The target was a bacterial phosphoribosyl-ATP pyrophosphatase.

Target sequence: MADDHAFLAELEALLDQRLRERPEASYVTRLSERGARRVAQKVGEEGVECALAVAAGDRDEAREEAADLLFHLMLALRQVDLRLADVVAVLAQRHQDR

Starting nanobody sequence: QVQLVESGGGSVQAGGSLRLSCAASGVTSGLLSMGWFRQAPGKQREFVAAIYSISGLTYYADSVKGRFTITRDNAKNTMYLQMDSLKPEDTAVYYCNAQDLNDSPRIYNYWGQGTQVTVSS

Structure prediction before any mutation:
Amino acid sequence: MADDHAFLAELEALLDQRLRERPEASYVTRLSERGARRVAQKVGEEGVECALAVAAGDRDEAREEAADLLFHLMLALRQVDLRLADVVAVLAQRHQDR
Amino acid sequence: QVQLVESGGGSVQAGGSLRLSCAASGVTSGLLSMGWFRQAPGKQREFVAAIYSISGLTYYADSVKGRFTITRDNAKNTMYLQMDSLKPEDTAVYYCNAQDLNDSPRIYNYWGQGTQVTVSS
């Protein structure tokens, strides 16, 4: 598999592009035009779906819901000018402080 | 909807070269990635090479590293695969692939119809 970190960075850059250019019929455009609250609601919704799939032991569903959660989390972070790398840095710092 | 059209396939003797092209149409703002896969008769489709649209980073299957080069012309949404030092085991149908965010939160894979590459001894 190619470098998964490079993929996440590329996906984040694509999300930025879609937020900037706002192409017609884009899911990112439709969601972001409804405001930051709607993006935040999607994070909550996908988080619950992911948790339910994990609790049920449904590996395939958990994988799909976790991917949806990650996608929406990345989009939500852009609403407050944060990148996924900033979040990873927090986790890395906590590990070092142990 | 993104549509992909391959060209440049053909027959060549071992040691020779071919250049494949893939033109993408129906792209609304930009693709996440473009790449090549190949499938020999009776085998599963296997990864050959990919290039990310924004970063320009490239990836190759071990079997083609040093012999194949993927490049892209972003202005034309066209990707190229330069295949040098071709071997009989490179014989396959080569498929262009692209990834994009469609009208959903999920990444969709688009596929071309394929172009035959035949390498003879």

All structures and binding outcomes described here were computed, and none was measured.

Introducing Leu32→His/Ser53→Lys into the binder brought a steep decline in predicted binding. Leu32, in CDR1, had rested against the target's helical residues Phe7, Glu10 and Leu14, while Ser53, in CDR2, had formed a backbone hydrogen bond to that glutamate. The mutant could not be placed reliably, perhaps because polar histidine suited the largely nonpolar patch poorly.

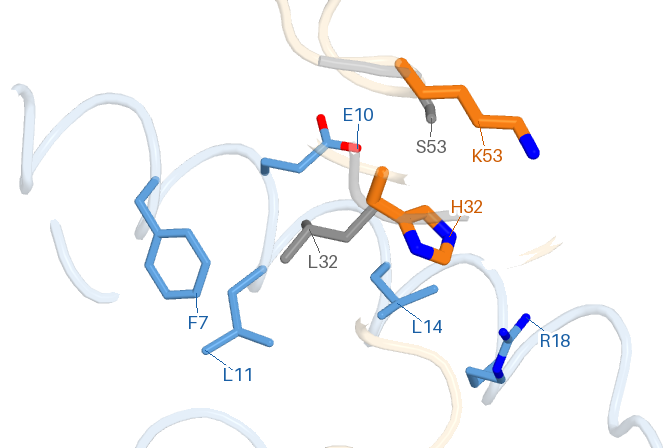
Leu32→His/Ser53→Lys near target Phe7, Glu10 and Leu14, with old side chains gray, new ones orange and target residues blue. Here and below, any dashes link polar atoms that lie close in one sampled model; the text counts only contacts that most of the models share.

When Ser29→Leu/Ile54→Leu was tried, the starting design remained the better predicted binder. Ser29 had hydrogen-bonded to target Arg18 and touched Pro23, and Ile54 had lain against target Ala13 and Leu14. The leucines removed a hydroxyl at one site and moved a branch point at the other, but no dependable structure emerged to show which mattered.

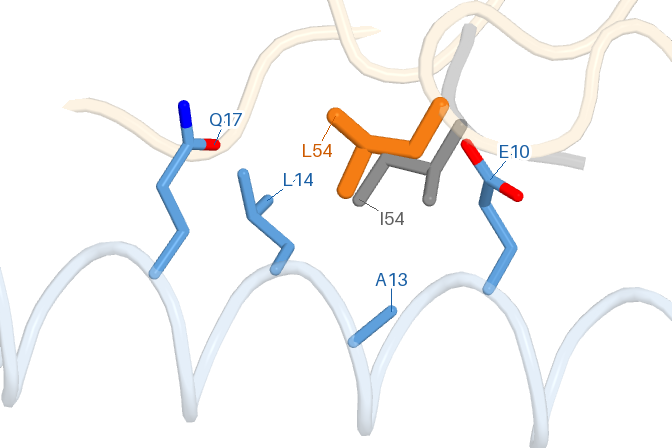
Ile54→Leu beside target Glu10, Ala13, Leu14 and Gln17.

The next mutant, Leu32→Asn/Tyr52→Ile, was a large predicted regression from the starting design. Leu32 and Tyr52 had both covered target Phe7 and Glu10, with the tyrosine also reaching Ala6. The new binding geometry was uncertain, but a polar amide and the loss of an aromatic ring plausibly left this helix face less well covered.

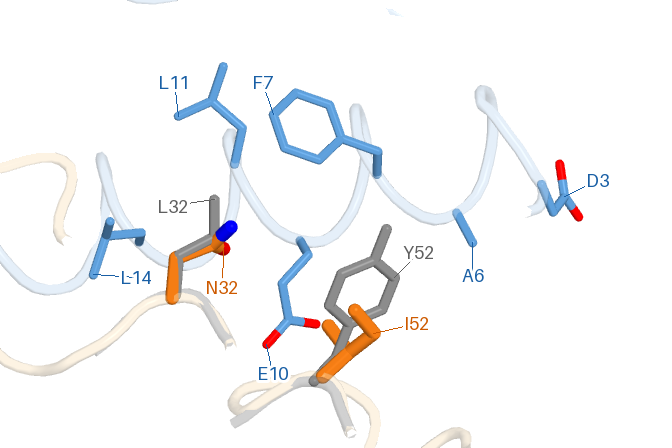
Leu32→Asn/Tyr52→Ile laid onto the earlier design's pose, with target Ala6, Phe7, Glu10 and Leu14.

Modelled binding after Tyr52→Met/Ile54→Arg deteriorated sharply, and no clear pose was found. The changes replaced the ring beside target Phe7 with a flexible chain and put a charge where isoleucine had met target Ala13 and Leu14. Either could have disturbed the nonpolar packing, and the starting design was kept.

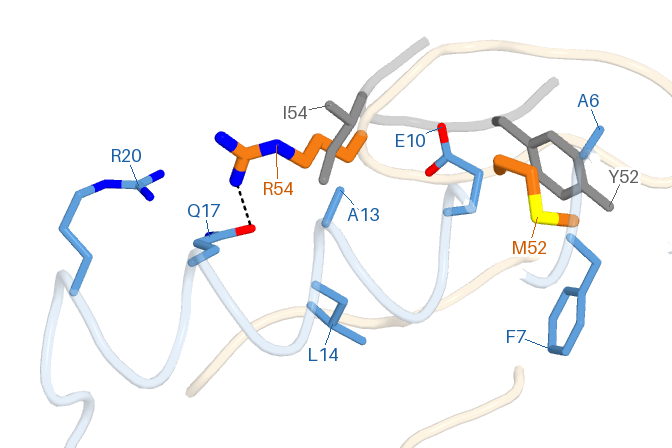
Tyr52→Met/Ile54→Arg with target Phe7, Glu10, Ala13 and Leu14.

The interface with Gly30→Ile/Ile54→Phe was predicted to be better than that of the starting design. Ile30 kept the backbone hydrogen bond to target Arg18 and added packing against Gln17. Phe54 preserved the contacts with target Ala13 and Leu14 and the backbone bond to Glu10, while extending its packing to Glu10 and Gln17. Elsewhere, binder Phe47 reached target Met1 and binder Ile107 left target Phe7. Fuller coverage of the helix probably helped, and the pair was carried forward in the best design so far.

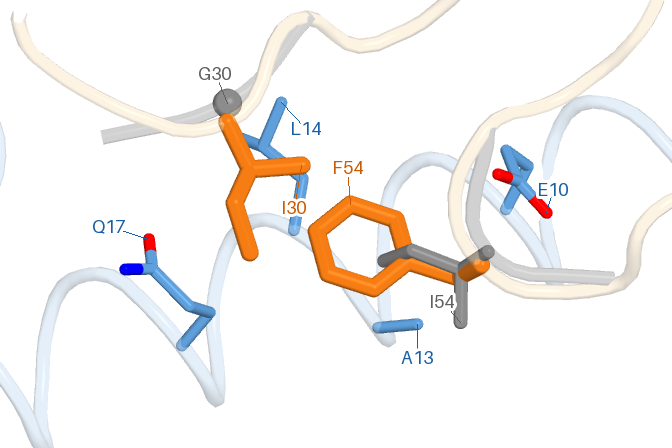
Gly30→Ile/Ile54→Phe with target Glu10, Ala13, Leu14 and Gln17.

Introducing Ser55→Gly/Ser104→Thr produced a large fall in predicted binding. Ser55 had held target Glu10 through both backbone and side-chain hydrogen bonds, whereas glycine made no lasting contact. Binder Ser53 and Phe54 also lost contacts with Glu10, and Tyr52 lost target Ala6. Position 104 only grazed target Tyr27 before and after, so the weakened network around the carboxylate seemed the likelier cause.

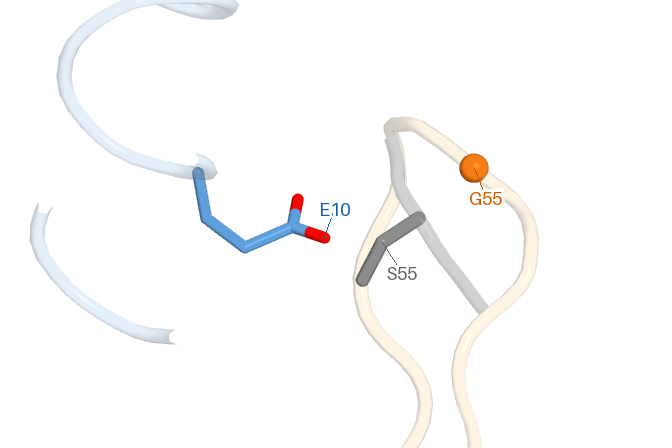
Ser55→Gly beside target Glu10.

With Tyr52→Thr/Ser104→Pro in place, the mutant was expected to bind far less well than the best design so far, and its position on the target was unresolved. Threonine was probably too short to replace a ring spanning target Ala6, Phe7 and Glu10. Ser104 had hardly met the target, but proline could have altered the shape of CDR3.

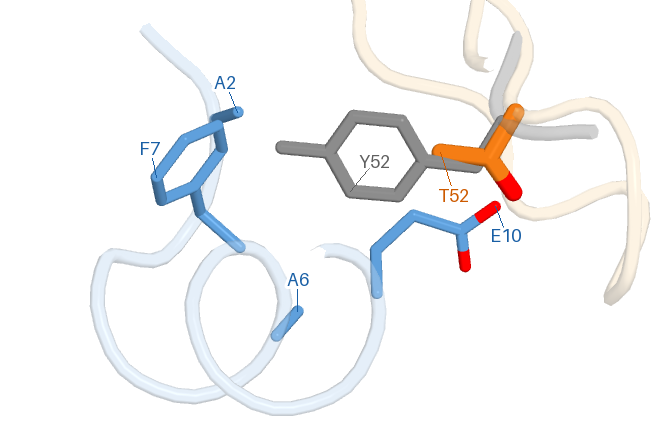
Tyr52→Thr laid onto the earlier design's pose, with target Ala2, Ala6, Phe7 and Glu10.

The mutant Phe54→Trp/Ser55→Ala marked a severe regression in computed binding and gave no trustworthy complex. Alanine, like glycine, lacked a side chain able to bond to target Glu10. Tryptophan may also have been too bulky for the place phenylalanine had occupied beside target Ala13, Leu14 and Gln17.

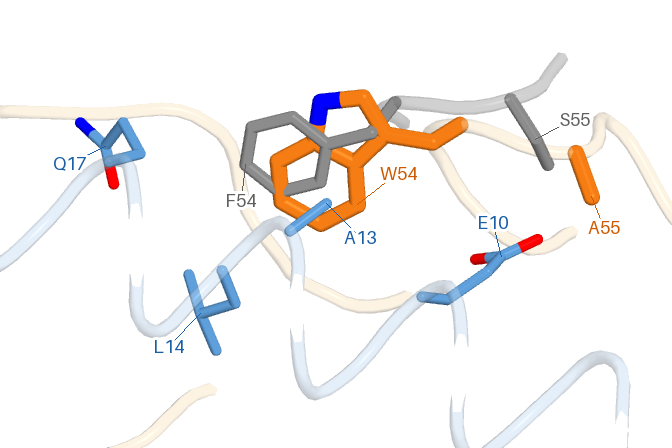
Phe54→Trp/Ser55→Ala with target Glu10, Ala13, Leu14 and Gln17.

Predicted binding after Ser29→Asp/Leu101→His worsened greatly. Ser29 had bonded to target Arg18, and Leu101, in CDR3, had nestled against target Leu14 and Phe71. The mutant had no well-defined pose. Histidine may have been too polar for that hydrophobic site, and any attraction between aspartate and Arg18 was evidently insufficient to rescue the pair.

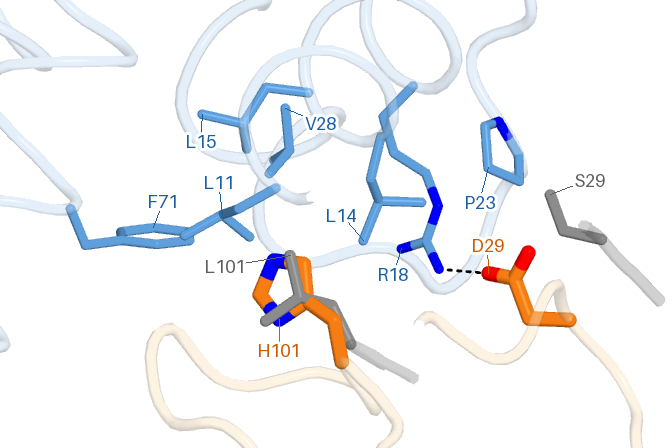
Ser29→Asp/Leu101→His with target Leu14, Arg18, Pro23 and Phe71.

The interface with Leu32→Lys/Asp100→Gln was predicted to be far worse than that of the best design so far. Lysine brought a charge to the position facing target Phe7 and Leu14, while glutamine removed the charge behind a salt bridge to target Arg18. Both were plausible liabilities, although the new contacts could not be established.

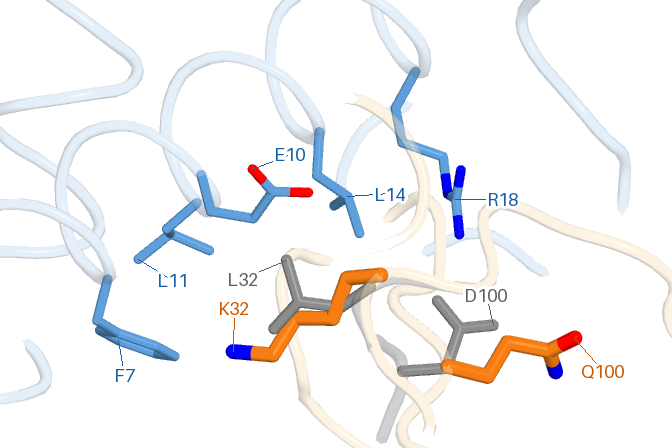
Leu32→Lys/Asp100→Gln laid onto the earlier design's pose, with target Phe7, Leu14 and Arg18.

Introducing Asp100→Ser/Arg106→Ser led to a heavy loss of predicted binding, with no reliable placement. Asp100 had paired with target Arg18, and Arg106 with target Glu64 and Asp68. Short, neutral serines could not reproduce these salt bridges, which suggested that charge pairing mattered at one or both CDR3 positions.

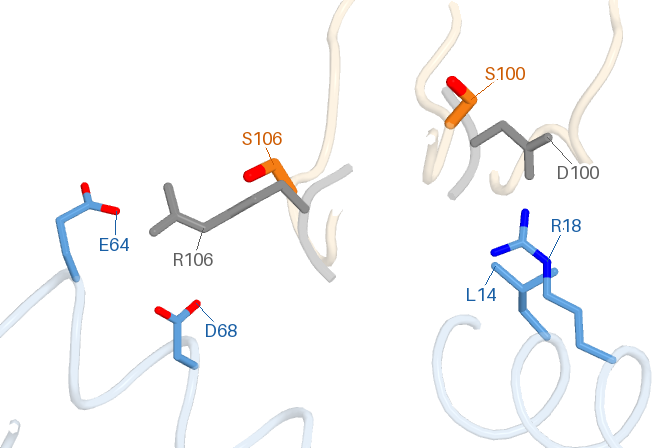
Asp100→Ser/Arg106→Ser with target Arg18, Glu64 and Asp68.

When Tyr52→Asp/Leu57→Ala was made, the best design so far remained much the stronger predicted binder. Leu57 had merely brushed target Ala6, whereas Tyr52 had lain along the helix. No convincing pose was obtained, but exchanging that ring for a carboxylate near target Glu10 could have both removed packing and added repulsion.

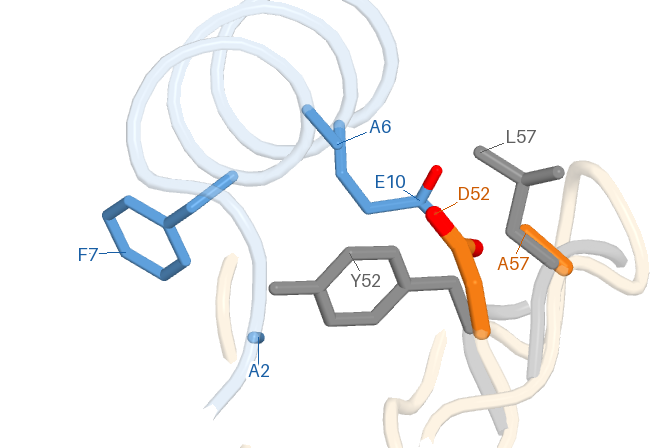
Tyr52→Asp/Leu57→Ala laid onto the earlier design's pose, with target Ala6, Phe7 and Glu10.

The mutant Ser53→Arg/Leu101→Trp was a large step back in modelled binding. Ser53 had made a backbone hydrogen bond to target Glu10, and Leu101 had fitted against target Leu14 and Phe71. Both replacements were much larger, so crowding was a reasonable explanation, though the structure was too uncertain to confirm it.

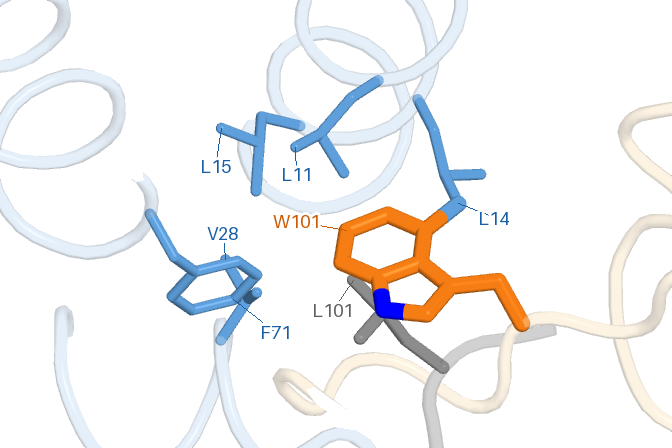
Leu101→Trp among target Leu11, Leu14, Leu15, Val28 and Phe71.

Computed binding after Thr28→Ile/Ile30→Gly deteriorated. Ile28 reached target Pro23 and Ala25, where threonine had made no stable contact, and binder Ser29 gained a backbone hydrogen bond to target Gln17. Gly30 kept the backbone bond to target Arg18 but gave up the packing on Gln17, and binder Phe47 lost target Met1. The new contacts apparently did not repay these losses, and Ile30 was retained.

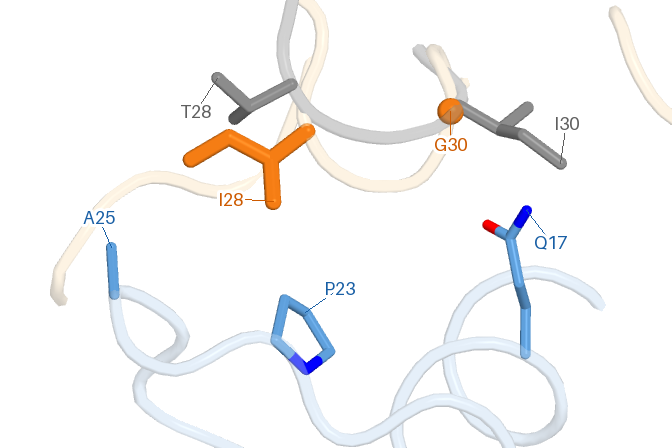
Thr28→Ile/Ile30→Gly with target Gln17, Pro23 and Ala25.

The interface with Phe54→Val/Ser55→Arg was predicted to surpass that of the best design so far. Val54 still touched target Ala13, Leu14 and Gln17, while Arg55 formed a salt bridge with target Glu10 and leaned on Ala13. The backbone bonds from binder positions 53 to 55 to Glu10 disappeared, as did the contact of Tyr52 with target Ala6. Binder Phe37 and Tyr59, however, gained target Met1, and Tyr59 also reached Ala6. Unlike glycine or alanine, arginine offered another way to hold the carboxylate, and the smaller valine may have made room for it. Both changes were carried forward.

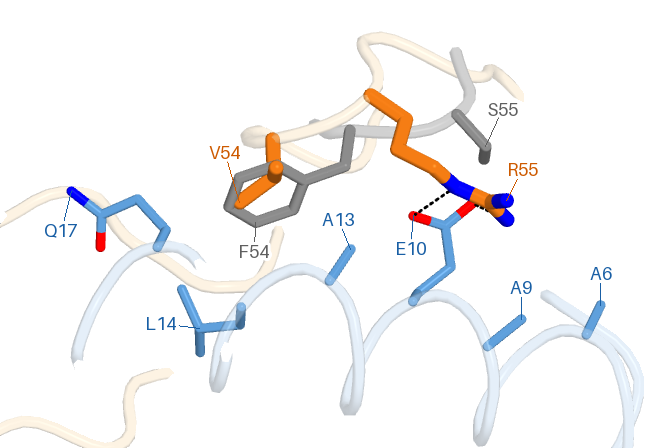
Phe54→Val/Ser55→Arg with target Glu10, Ala13, Leu14 and Gln17.

Introducing Ile30→Phe/Tyr59→Asp sharply lowered predicted binding and left the pose in doubt. Tyr59 had covered target Met1, Ala2 and Ala6 and hydrogen-bonded to Glu10. Aspartate offered little surface for such packing and may have repelled the glutamate, while phenylalanine may have fitted target Gln17 less well than Ile30 had.

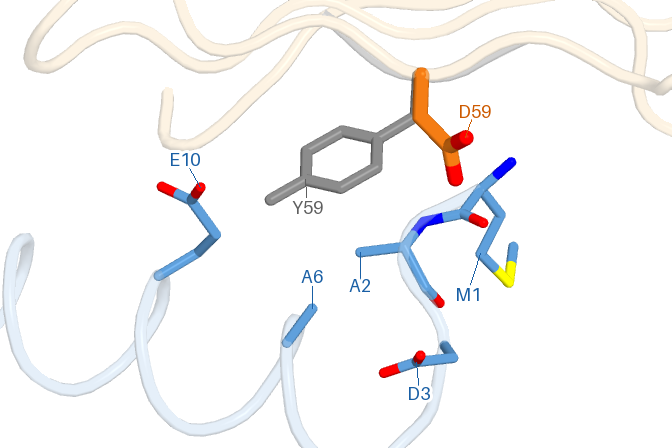
Tyr59→Asp laid onto the earlier design's pose, with target Met1, Ala2, Ala6 and Glu10.

With Ile30→Gly/Val54→Ile applied, the best design so far stayed well ahead in predicted binding. Ile54 met the same target residues as valine, whereas Gly30 again lost the packing on target Gln17. Binder Ser29 exchanged its side-chain bond to target Arg18 for a backbone one, and Tyr59 lost target Met1. This second setback with glycine pointed to the value of Ile30, although neither mutant isolated it.

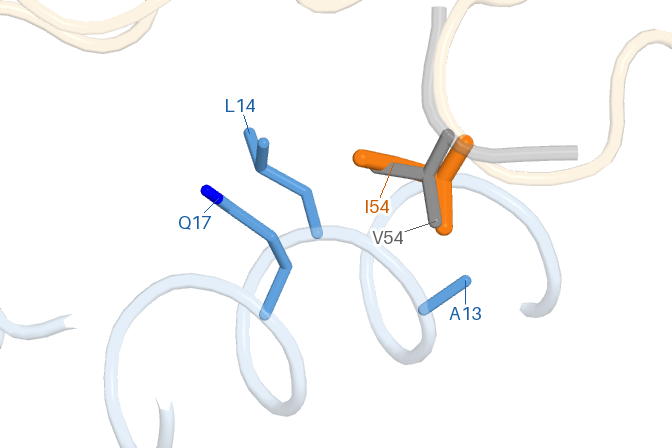
Val54→Ile beside target Ala13, Leu14 and Gln17.

The mutant Ser29→Arg/Asn102→Gly was a predicted improvement on the best design so far. Arg29 gave up serine's hydrogen bond to target Arg18 and packed against Arg18 and Pro23, bringing two positive charges close together, which did not readily explain a gain. Gly102 kept the main-chain hydrogen bond with target Tyr27, and neighbouring binder Asp103 gained packing and a main-chain bond with target Ala25. Glycine's flexibility may have let CDR3 settle against this target loop. The two changes were adopted together.

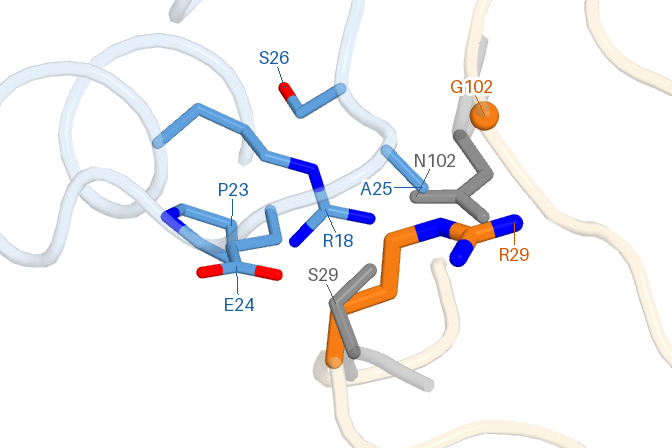
Ser29→Arg/Asn102→Gly with target Arg18, Pro23 and Ala25.

Modelled binding after Ala50→Lys/Leu101→Tyr fell steeply. Lys50 touched target Met1, where alanine had made no steady contact, but binder Phe37 lost its hold on that residue. Tyr101 kept target Phe71 and reached Leu11, while losing Leu14 and a backbone bond to Arg18. Contacts also shifted at binder Leu32, Tyr52 and Arg55, suggesting that the larger side chains had nudged the binder into a poorer fit. Neither change was kept.

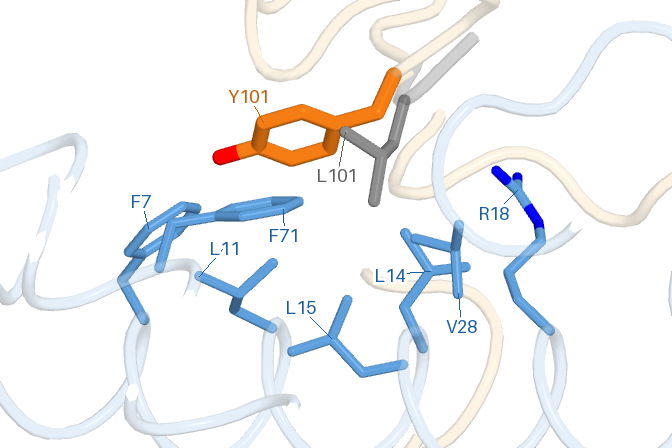
Leu101→Tyr among target Leu11, Leu14, Arg18 and Phe71.

The best design overall carried Ser29→Arg/Gly30→Ile/Ile54→Val/Ser55→Arg/Asn102→Gly. It was predicted to bind far better than the starting nanobody, and its interface was modelled with confidence.

Final sequence: QVQLVESGGGSVQAGGSLRLSCAASGVTRILLSMGWFRQAPGKQREFVAAIYSVRGLTYYADSVKGRFTITRDNAKNTMYLQMDSLKPEDTAVYYCNAQDLGDSPRIYNYWGQGTQVTVSS

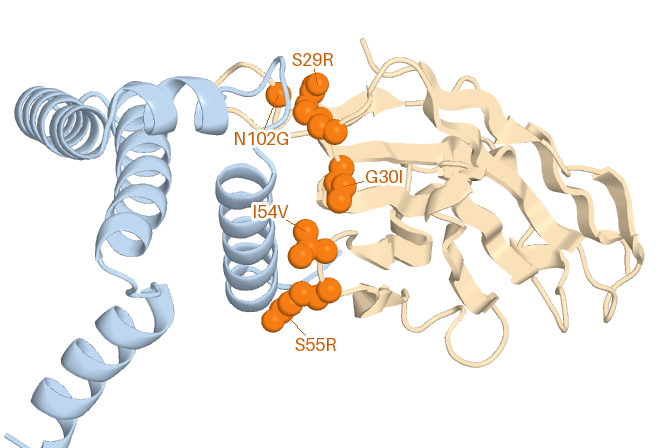
The whole final complex, with the target pale blue, the binder pale orange and side chains that differ from the start as orange spheres.

Because the changes came in pairs, preferences at single positions remained inferences. The predictions favored a binder that covered the target's N-terminal helix with well-fitted nonpolar side chains: Leu32 against target Phe7 and Leu14, Leu101 against Leu14 and Phe71, and Ile30 against Gln17. They also favored a hydrophobic residue at binder position 54, over target Ala13 and Leu14, with valine alongside Arg55 faring best. Tyrosines at binder positions 52 and 59, aided by framework Phe37 and Phe47, continued the packing to the target's N-terminus.

Around this core, the favored design supplied partners for the target's charges: binder Arg55 for Glu10, Asp100 for Arg18, Asp103 for Arg30, and Arg106 for Glu64 and Asp68. Binder Gly102 and Asp103 made main-chain bonds to the target loop at Tyr27 and Ala25, with Arg29 lying on target Pro23 and the untested Pro105 on target Tyr27, Phe71 and His72. The predictions disfavored mutants with polar or charged residues at binder position 32, aromatic rings at 101, long basic side chains at 53, or glycine or phenylalanine at 30. They likewise went against those that lost either tyrosine, removed the salt bridges of Asp100 and Arg106, or left position 55 without a side chain able to engage target Glu10.